# Substitutions in an antibody Fv against a LysR family regulator

The target was a LysR family transcriptional regulator from Aggregatibacter.

Target sequence: MSRMKNRFETLKIFCSLAETLQFKETANRLAVSPPVVTRTIAELEDYLGEPLFQRNTRQVRLTDFGEQFLPEAQALLAANAYLFLENNAKKMT

Starting Fv, with each chain numbered sequentially: VH: QVQLVQSGAEVKKPGASVKVSCKASGYTDTIHQIHWVRQAPGQRLEWMGWIVVSSGNTKYSQKFQGRVTITRDTSASTAYMELSSLRSEDTAVYYCAGAVTSSGFLLVLVYWGQGTLVTVSS VL: DIQMTQSPSTLSASVGDRVTITCRASQSIDSFLAWYQQKPGKAPKLLIYDASRLQSGVPSRFSGSGSGTEFTLTISSLQPDDFATYYCQQNFGTPWTFGQGTKVEIK

The predicted pose of the binder on its target:
């Protein structure tokens, strides 16, 4: 059974891995374990039915499908971060 | 602008198989998956499975696993659903639907075929 | 499987009425919910996705809300074209499942 778990965490992990192209560095940046990064990406790929990253070599790369999502995922994360900052600023007034 | 056109109605006997086609036209490269959804008379919609257009990867509802096969022909922009060992309770309208991806990893059934009535009678 | 339950099963209303249809999931589906309109002999038409996002070309009198297990579809001012059956559907996990439908009858 394929399902989407923890959508916001998945967005954060996807975007970070797309920038670092390294599972360990992504885990360090997000303060999670490397198995969490691996499992989250695998579950996302199973849900969508297609790989987002290619790992046939010792290197990690986005697939063409993965590149399709990256700009929209980054914009969604930026929008959510802005809403948190705006809400905190309103509370300070 | 994107259209999904399905093959015509079919009448089958119990134990037979049926294969329904779904031809896509227009800006079809926006469609990530083709889903198959059926609706028996007076019943709710029932999801059967999907196929990823680019790779041919499939996922089936457990209910239909072993009886349903979803395939595609990328050169013809056509998906197929074959249901075997038909029973009278398989009488339904069978729809194909095109899923597009949306921000936040959503799969959205935007485009629907006109439906294909399959009647199974003894 | 995630069960989707709609209420009411049938609803009679007049043109101009505000109509609310509810949908409950047997477990949390976050915002992974869509609403469809279906008229007799026709394919379903997508109205709302991601619980609250209006599909392109759908009149703004349609709106959706909710998250987790409870969701609503609202028609702010019912029009003659809105006579149809409405279905909710979860796309949180396979198998994707639909509600039993709500038939809206116009007096």
């Amino acid at each position: 059974m394929s399902r989407m778990k923890n959508r916001f965490e998945t967005l954060k992990i996807f975007c970070s891995l797309a920038e670092t192209l390294q599972f360990k560095e992504t885990a360090n940046r997000l303060a999670v374990s490397p198995p969490v990064v691996t499992r989250t990406i695998a579950e996302l790929e199973d849900y969508l039915g297609e790989p987002l990253f290619q790992r046939n070599t010792r290197q990690v790369r986005l697939t063409d499908f993965g590149e399709q999502f990256l700009p929209e995922a980054q914009a969604l994360l930026a929008a959510n971060a802005y809403l948190f900052l705006e809400n905190n600023a309103k509370k300070m007034t | 602008q994107v259209q999904l056109v399905q093959s015509g109605a079919e009448v089958k006997k119990p134990g037979a198989s049926v294969k329904v086609s779904c031809k896509a036209s227009g800006y079809t490269d926006t469609i990530h998956q083709i889903h198959w959804v059926r609706q028996a008379p007076g019943q709710r919609l029932e999801w059967m499975g999907w196929i990823v257009v680019s790779s041919g990867n499939t996922k089936y509802s457990q209910k239909f696993q072993g009886r349903v096969t979803i395939t595609r022909d990328t050169s013809a922009s056509t998906a197929y659903m074959e249901l075997s060992s038909l029973r009278s309770e398989d009488t339904a309208v069978y729809y194909c639907a095109g899923a597009v991806t949306s921000s936040g990893f959503l799969l959205v059934l935007v485009y629907w075929g006109q439906g294909t009535l399959v009647t199974v009678s003894s | 499987d995630i069960q989707m339950t709609q209420s009411p099963s049938t609803l009679s209303a007049s043109v101009g009425d505000r109509v609310t249809i509810t949908c409950r999931a047997s477990q949390s589906i976050d915002s992974f919910l869509a609403w469809y309109q279906q008229k007799p002999g026709k394919a379903p038409k997508l109205l709302i996705y991601d619980a609250s996002r209006l599909q392109s070309g759908v009149p703004s009198r349609f709106s959706g809300s909710g998250s987790g297990t409870e969701f609503t579809l609202t028609i702010s001012s019912l029009q003659p074209d809105d006579f149809a059956t409405y279905y909710c559907q979860q796309n949180f996990g396979t198998p994707w499942t639909f509600g039993q439908g709500t038939k809206v009858e116009i007096k």

Every structure and binding change described here was predicted by computation, not observed.

## HC His32Ser + LC Asp50Glu

We began in the first heavy-chain (HC) loop and second light-chain (LC) loop; residues without a chain label are the target's. HC His32 hydrogen-bonded to the Leu48 backbone and rested on Phe65, while LC Asp50 formed a salt bridge with Arg7.

The variant's predicted engagement with the target faded sharply, and no reliable structure emerged. Serine may have been too short, or glutamate too long despite keeping the charge.

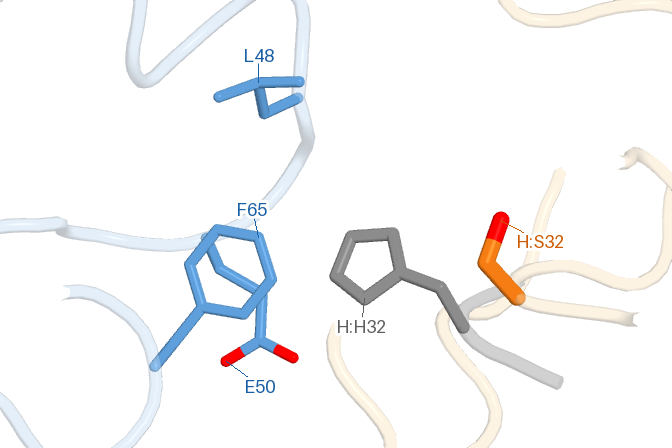
HC His32Ser near Leu48, Glu50 and Phe65, with the old side chain gray, the new one orange and target residues blue. Each close-up shows one of several predicted models, with close polar atoms joined by dashes; a bond that most other predictions lack is treated as absent in the text.

## HC Trp50Leu + HC Gly104Arg + HC Leu107Gly

HC Trp50 lay against Gly49. In CDR-H3, the HC Gly104 backbone bonded to Arg7, and HC Leu107 touched Leu48.

The predicted effect was much weaker binding. The model found no convincing placement, and shrinking two hydrophobic side chains could have contributed.

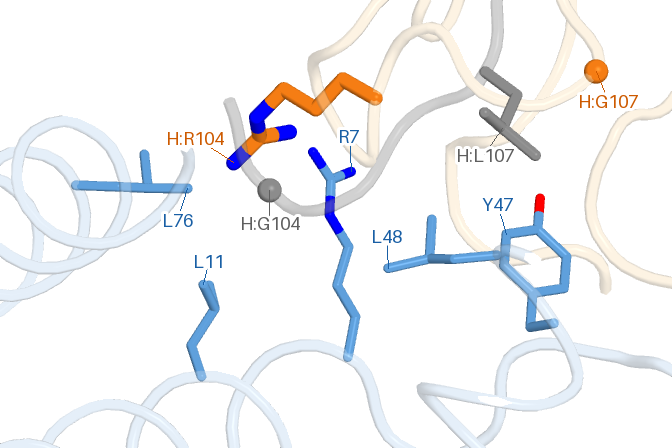
HC Gly104Arg + HC Leu107Gly, overlaid on the earlier pose near Arg7, Leu48 and Leu76.

## HC Ser102Lys + HC Ser103Thr + HC Phe105Leu

HC Ser102 grazed Phe69 and Glu72, and HC Ser103 made backbone hydrogen bonds to Arg7 and Glu72. HC Phe105 sat among Met4, Leu11, Phe14, Leu44, Leu48 and Phe69.

Set against the current lead, still the starting Fv, predicted binding was inferior. The lysine found no lasting partner, the threonine lost both bonds, and the leucine missed Phe14 and Leu48. Any of these could have mattered.

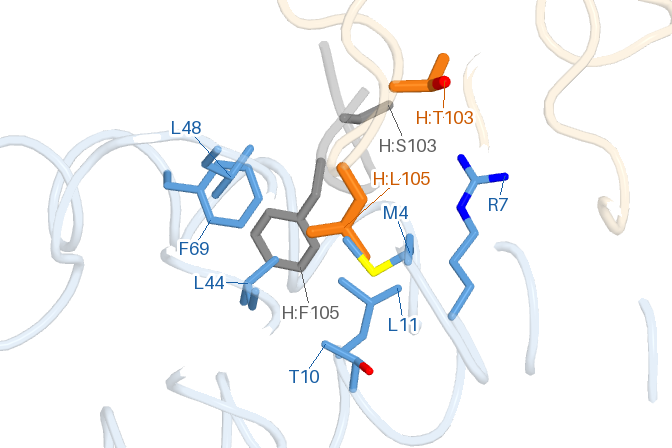
HC Phe105Leu + HC Ser103Thr near Met4, Arg7, Leu11 and Phe69.

## HC Lys59His + LC Asp50Trp

HC Lys59, in CDR-H2, paired with Asp46 and hydrogen-bonded to Ser2. LC Asp50 paired with Arg7.

Modelled binding was far worse than the current lead's, with no trustworthy pose. Mostly neutral histidine and uncharged tryptophan probably could not replace those salt bridges.

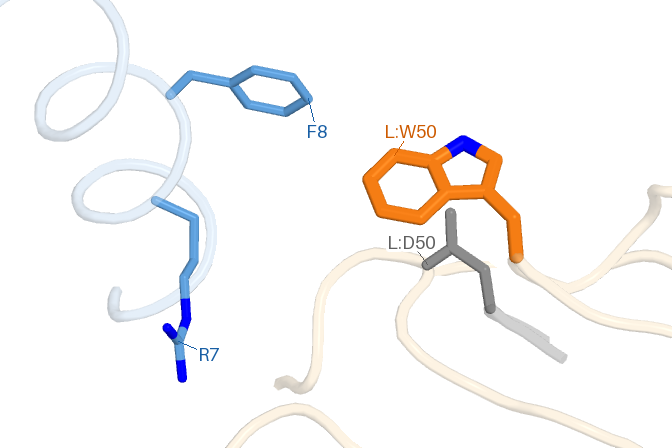
LC Asp50Trp beside Arg7 and Phe8.

## HC Gly104His + HC Leu107Phe

These substitutions put rings in place of the glycine bonded to Arg7 and the leucine touching Leu48.

The thing to know was that they weakened the predicted interaction. The rings only brushed Leu76 and Tyr47, respectively, and HC Ser103 lost its backbone bonds, suggesting a displaced loop.

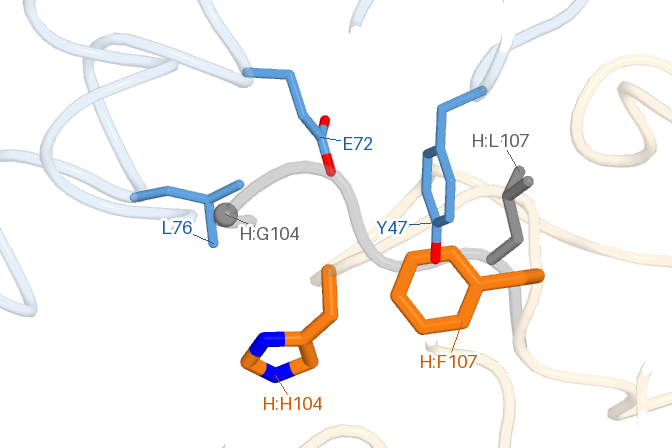
HC Gly104His + HC Leu107Phe near Tyr47, Glu72 and Leu76, with the old binder overlaid on the new pose.

## HC Ser102Arg + HC Gly104Arg

HC Ser102 sat loosely by Phe69 and Glu72, and HC Gly104 bonded to Arg7.

Predicted binding worsened greatly, and the pose was uncertain. Two added positive charges near Arg7 may have been too much.

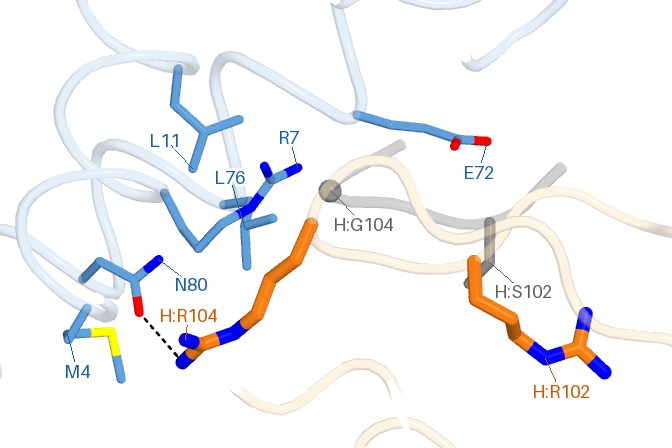
HC Ser102Arg + HC Gly104Arg near Arg7, Glu72 and Leu76.

## HC Thr101Leu + LC Phe92Glu

HC Thr101 contacted Phe65 and Phe69. LC Phe92, in CDR-L3, lay against Arg3 and Met4, sharing a backbone hydrogen bond with Met4.

Computed engagement with the target intensified, and this design became the current lead. The leucine kept both aromatic neighbours, while the glutamate kept the Met4 bond and added a salt bridge to Arg3. Greasier packing or charge pairing may have outweighed the lost bond between HC Ser103 and Arg7.

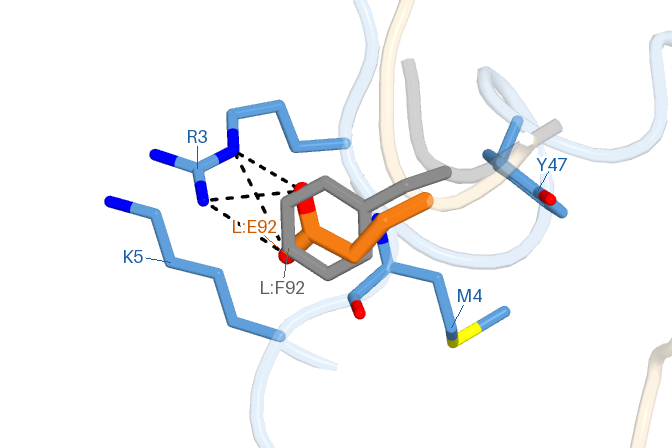
LC Phe92Glu beside Arg3, Met4 and Lys5.

## HC His32Leu + LC Phe32Val

HC His32 bonded to the Leu48 backbone and touched Glu50 and Phe65. LC Phe32, in CDR-L1, covered Met4 and Arg7.

The predicted effect was weaker binding. The leucine only skimmed Phe65, and the valine Arg7. Leucine's side chain cannot hydrogen-bond, which may explain part of the cost.

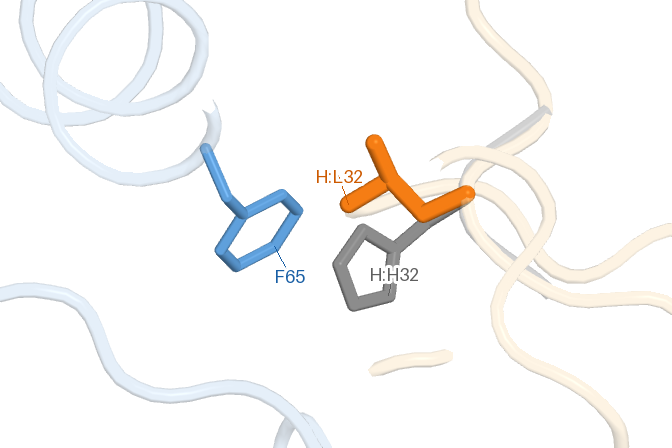
HC His32Leu beside Phe65, with the old binder overlaid on the new pose.

## HC Ser103Pro + HC Phe105Leu + LC Ala51Tyr

HC Ser103 leaned on Glu72, HC Phe105 occupied its hydrophobic pocket, and LC Ala51 had no regular partner.

Against the current lead, computed binding was inferior. The leucine shifted to Leu11, Phe69, Glu72, Ala73 and Leu76, while neither proline nor tyrosine held a contact. Proline may have constrained the loop unfavorably.

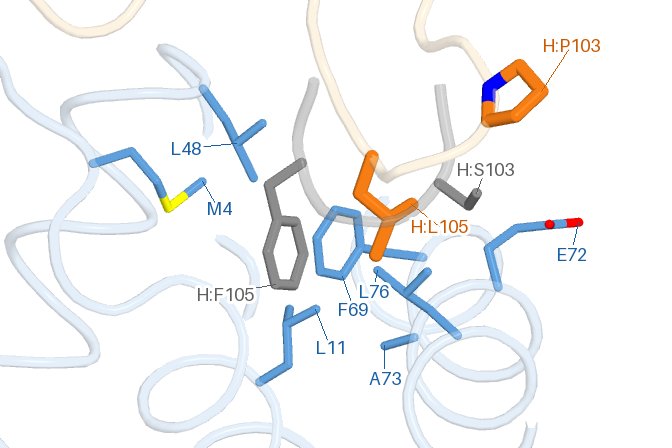
HC Ser103Pro + HC Phe105Leu near Leu11, Phe69, Glu72 and Leu76.

## HC Gly104Pro + LC Glu92Phe

HC Gly104 now only brushed Arg7, Leu11, Phe69 and Leu76. LC Glu92 held Arg3 and Met4.

Predicted binding was worse than the current lead's. The proline made only glancing contacts and the restored phenylalanine no persistent ones, so a loosened grip on the target's N-terminus was a plausible cause.

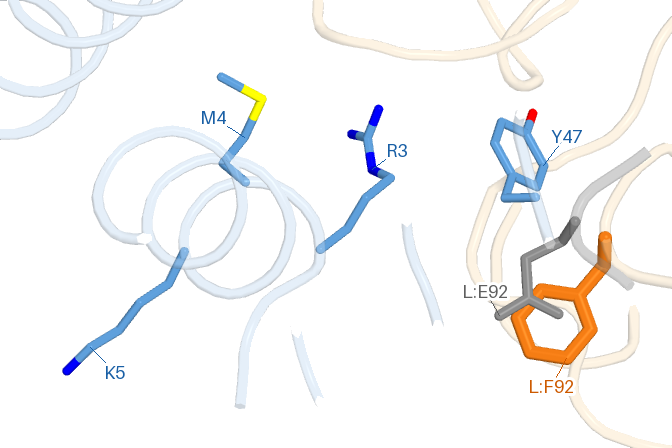
LC Glu92Phe beside Arg3, Met4 and Tyr47.

## HC Ser54Tyr + HC Phe105Leu

HC Ser54, in CDR-H2, hydrogen-bonded to Glu50, and HC Phe105 reached from Met4 to Phe69.

This pair weakened the modelled interaction. The leucine again moved toward Ala73 and Leu76. The tyrosine, perhaps too large, lost the Glu50 bond, although HC Ser55 gained one.

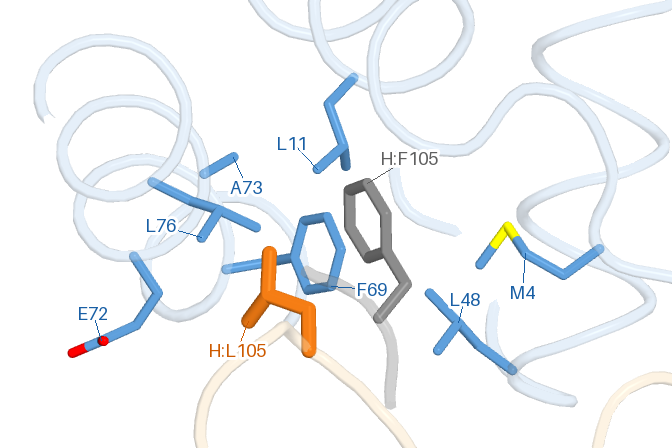
HC Phe105Leu among Leu11, Phe69, Ala73 and Leu76.

## HC Ser55Asp + HC Lys59Ser

HC Ser55 lightly touched Gly49 and Glu50, and HC Lys59 paired with Asp46.

Expected binding worsened sharply, leaving no dependable structure. Adding a negative charge and removing a positive one probably clashed with this acidic patch.

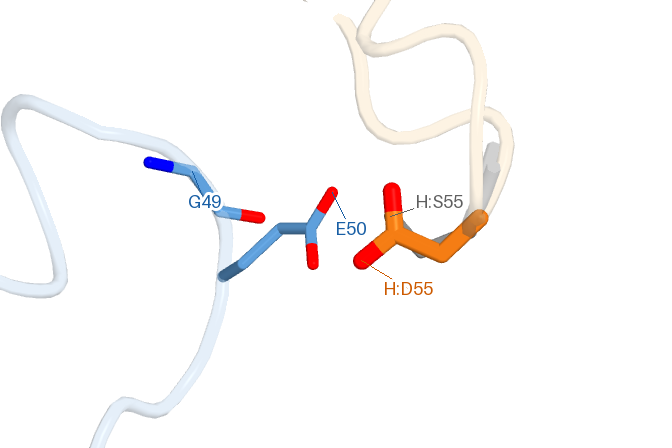
HC Ser55Asp beside Gly49 and Glu50.

## HC Ser54Phe + LC Glu92Phe

Phenylalanines replaced the serine bonded to Glu50 and the glutamate holding Arg3 and Met4.

Modelled engagement faded. HC Phe54 made slight contacts around Glu50 and Phe65, and LC Phe92 just reached Tyr47. Neither ring appeared to repay the polar bonds lost.

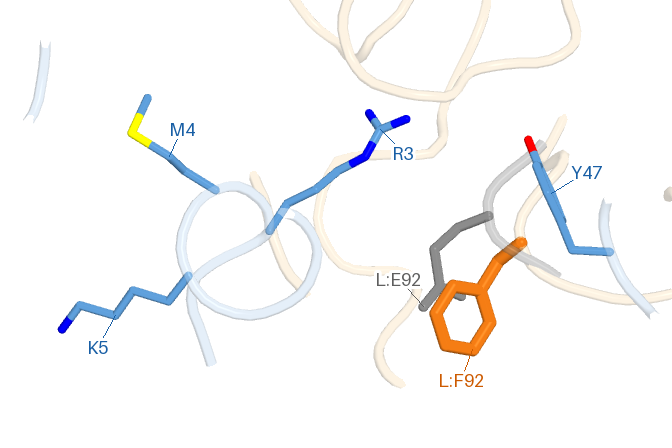
LC Glu92Phe near Arg3, Met4 and Tyr47.

## HC Ser55Thr + HC Gly104Leu

Both old residues had only faint contacts, HC Ser55 with Gly49 and Glu50, and HC Gly104 around Arg7 and Leu76.

The computed effect was weaker binding. The threonine settled against Glu50 and the leucine against Leu76, but HC Phe105 lost Met4 and Thr10, perhaps cancelling those gains.

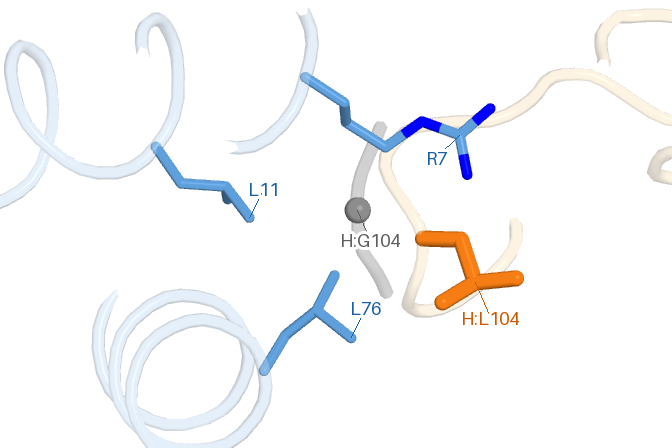
HC Gly104Leu near Arg7, Leu11 and Leu76.

## HC Phe105Leu + LC Phe32Thr + LC Asn91Ile

HC Phe105 filled its pocket, LC Phe32 covered Met4 and Arg7, and the LC Asn91 backbone bonded to Tyr47.

Set against the current lead, predicted binding was superior, and all three substitutions were carried forward. The isoleucine kept the Tyr47 bond, HC Leu107 gained another, and the threonine made no stable contact. HC Leu105 sat as it had in two unsuccessful designs, so its companions probably mattered, though the contacts did not clearly show how.

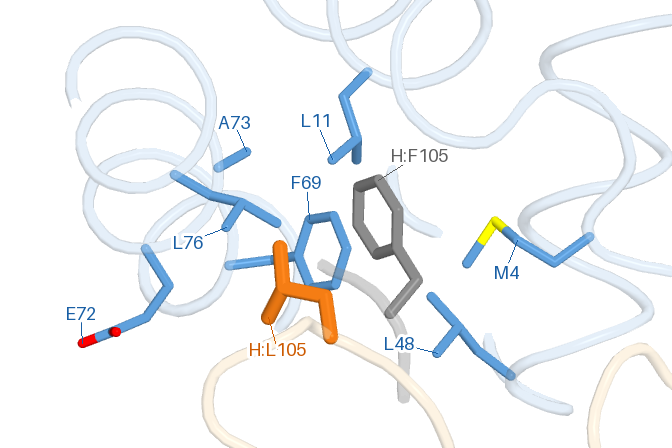
HC Phe105Leu near Leu11, Phe69, Ala73 and Leu76.

## HC His32Tyr + HC Ser54Tyr + HC Leu105Phe

HC His32 bonded to Leu48 and HC Ser54 to Glu50, while HC Leu105 nestled between Leu11, Phe69 and Leu76.

Modelled binding was worse than the current lead's. Both tyrosines reached Phe65, HC Tyr32 bonded to Glu72, and the phenylalanine packed widely. However, the pose shifted, and CDR-L3 lost backbone bonds to Ser2 and Met4. The added bulk may have levered it away.

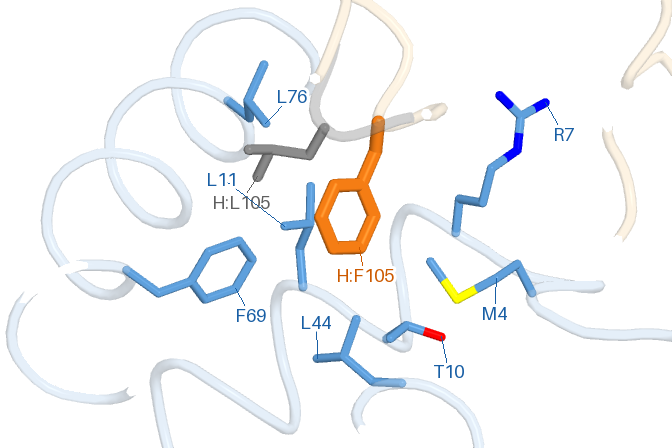
HC Leu105Phe among Met4, Leu11, Phe69 and Leu76.

## HC Gly104Arg + LC Glu92Leu

The HC Gly104 backbone bonded to Arg7. LC Glu92 kept its Met4 backbone bond but now merely rested against Arg3.

These substitutions strengthened the predicted interaction, giving a new lead. The leucine spread across Arg3, Met4 and Lys5. The arginine kept the Arg7 bond and reached Leu76, so extra packing may have offset the like charge nearby. Its two earlier failures, with other partners, evidently had not ruled it out.

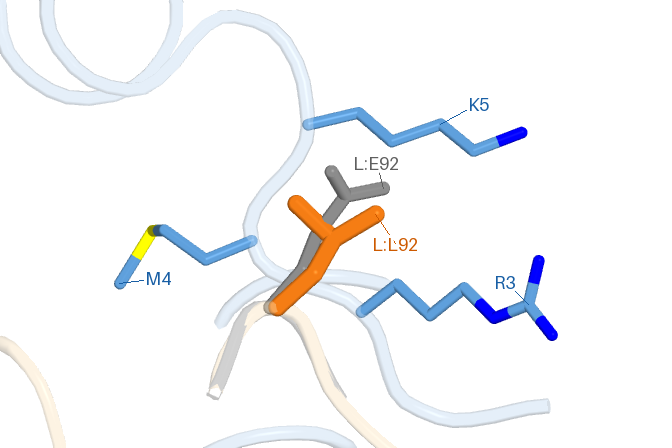
LC Glu92Leu against Arg3, Met4 and Lys5.

## HC Arg104Gln + HC Leu106Arg + LC Asp50Val

All three old residues met Arg7: HC Arg104 through its backbone, HC Leu106 by packing, and LC Asp50 through a salt bridge. The first two also touched Leu76 and Met4, respectively.

Predicted binding worsened greatly. The glutamine hydrogen-bonded to Arg7 and the new arginine to the Met4 backbone, but the valine touched nothing consistently, and LC Ser31 released Arg7. Losing the salt bridge was a likely contributor.

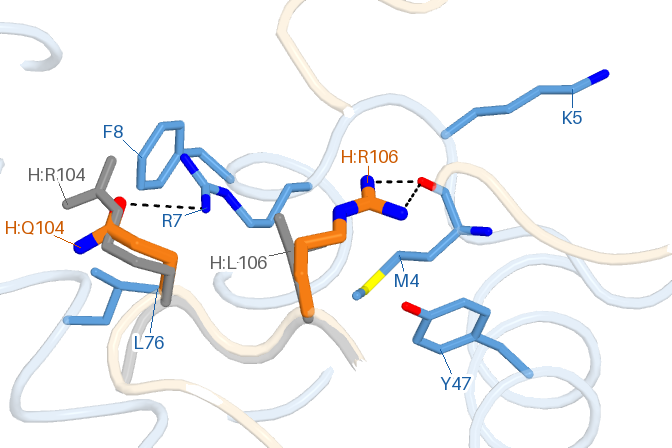
HC Leu106Arg + HC Arg104Gln near Met4, Arg7 and Leu76.

## What the predictions favored

The best design carried HC Thr101Leu + HC Gly104Arg + HC Phe105Leu + LC Phe32Thr + LC Asn91Ile + LC Phe92Leu. It had a confidently modelled interface and far better predicted binding than the start.

Final sequence: VH: QVQLVQSGAEVKKPGASVKVSCKASGYTDTIHQIHWVRQAPGQRLEWMGWIVVSSGNTKYSQKFQGRVTITRDTSASTAYMELSSLRSEDTAVYYCAGAVLSSRLLLVLVYWGQGTLVTVSS VL: DIQMTQSPSTLSASVGDRVTITCRASQSIDSTLAWYQQKPGKAPKLLIYDASRLQSGVPSRFSGSGSGTEFTLTISSLQPDDFATYYCQQILGTPWTFGQGTKVEIK

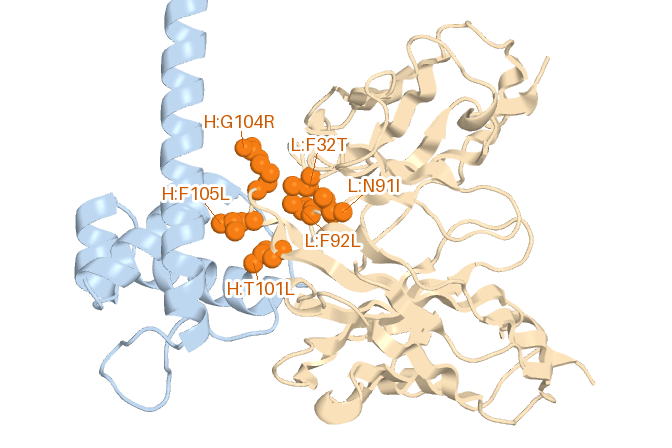
The final complex, with the target pale blue, the binder pale orange and substituted side chains as orange spheres.

No substitution was tried alone, so these preferences are inferred from combinations. The predictions favored keeping two salt bridges, LC Asp50 to Arg7 and HC Lys59 to Asp46; every design altering either fared far worse. They also favored HC His32 for bonding to the Leu48 backbone and a small hydrogen-bonding residue at HC 54 for Glu50.

The helical surface around Leu11, Leu48, Phe69 and Leu76 suited leucines at HC 101 and 105, the latter only in the right company, with arginine accepted at HC 104. CDR-L3 held Tyr47 through the LC Ile91 backbone and the N-terminus through LC Leu92 and LC Thr94, combining backbone bonds with packing.

The predictions argued against aromatics at HC 54, proline at HC 103 or 104, positive charge at HC 102, and making CDR-H2 more acidic opposite Asp46 and Glu50.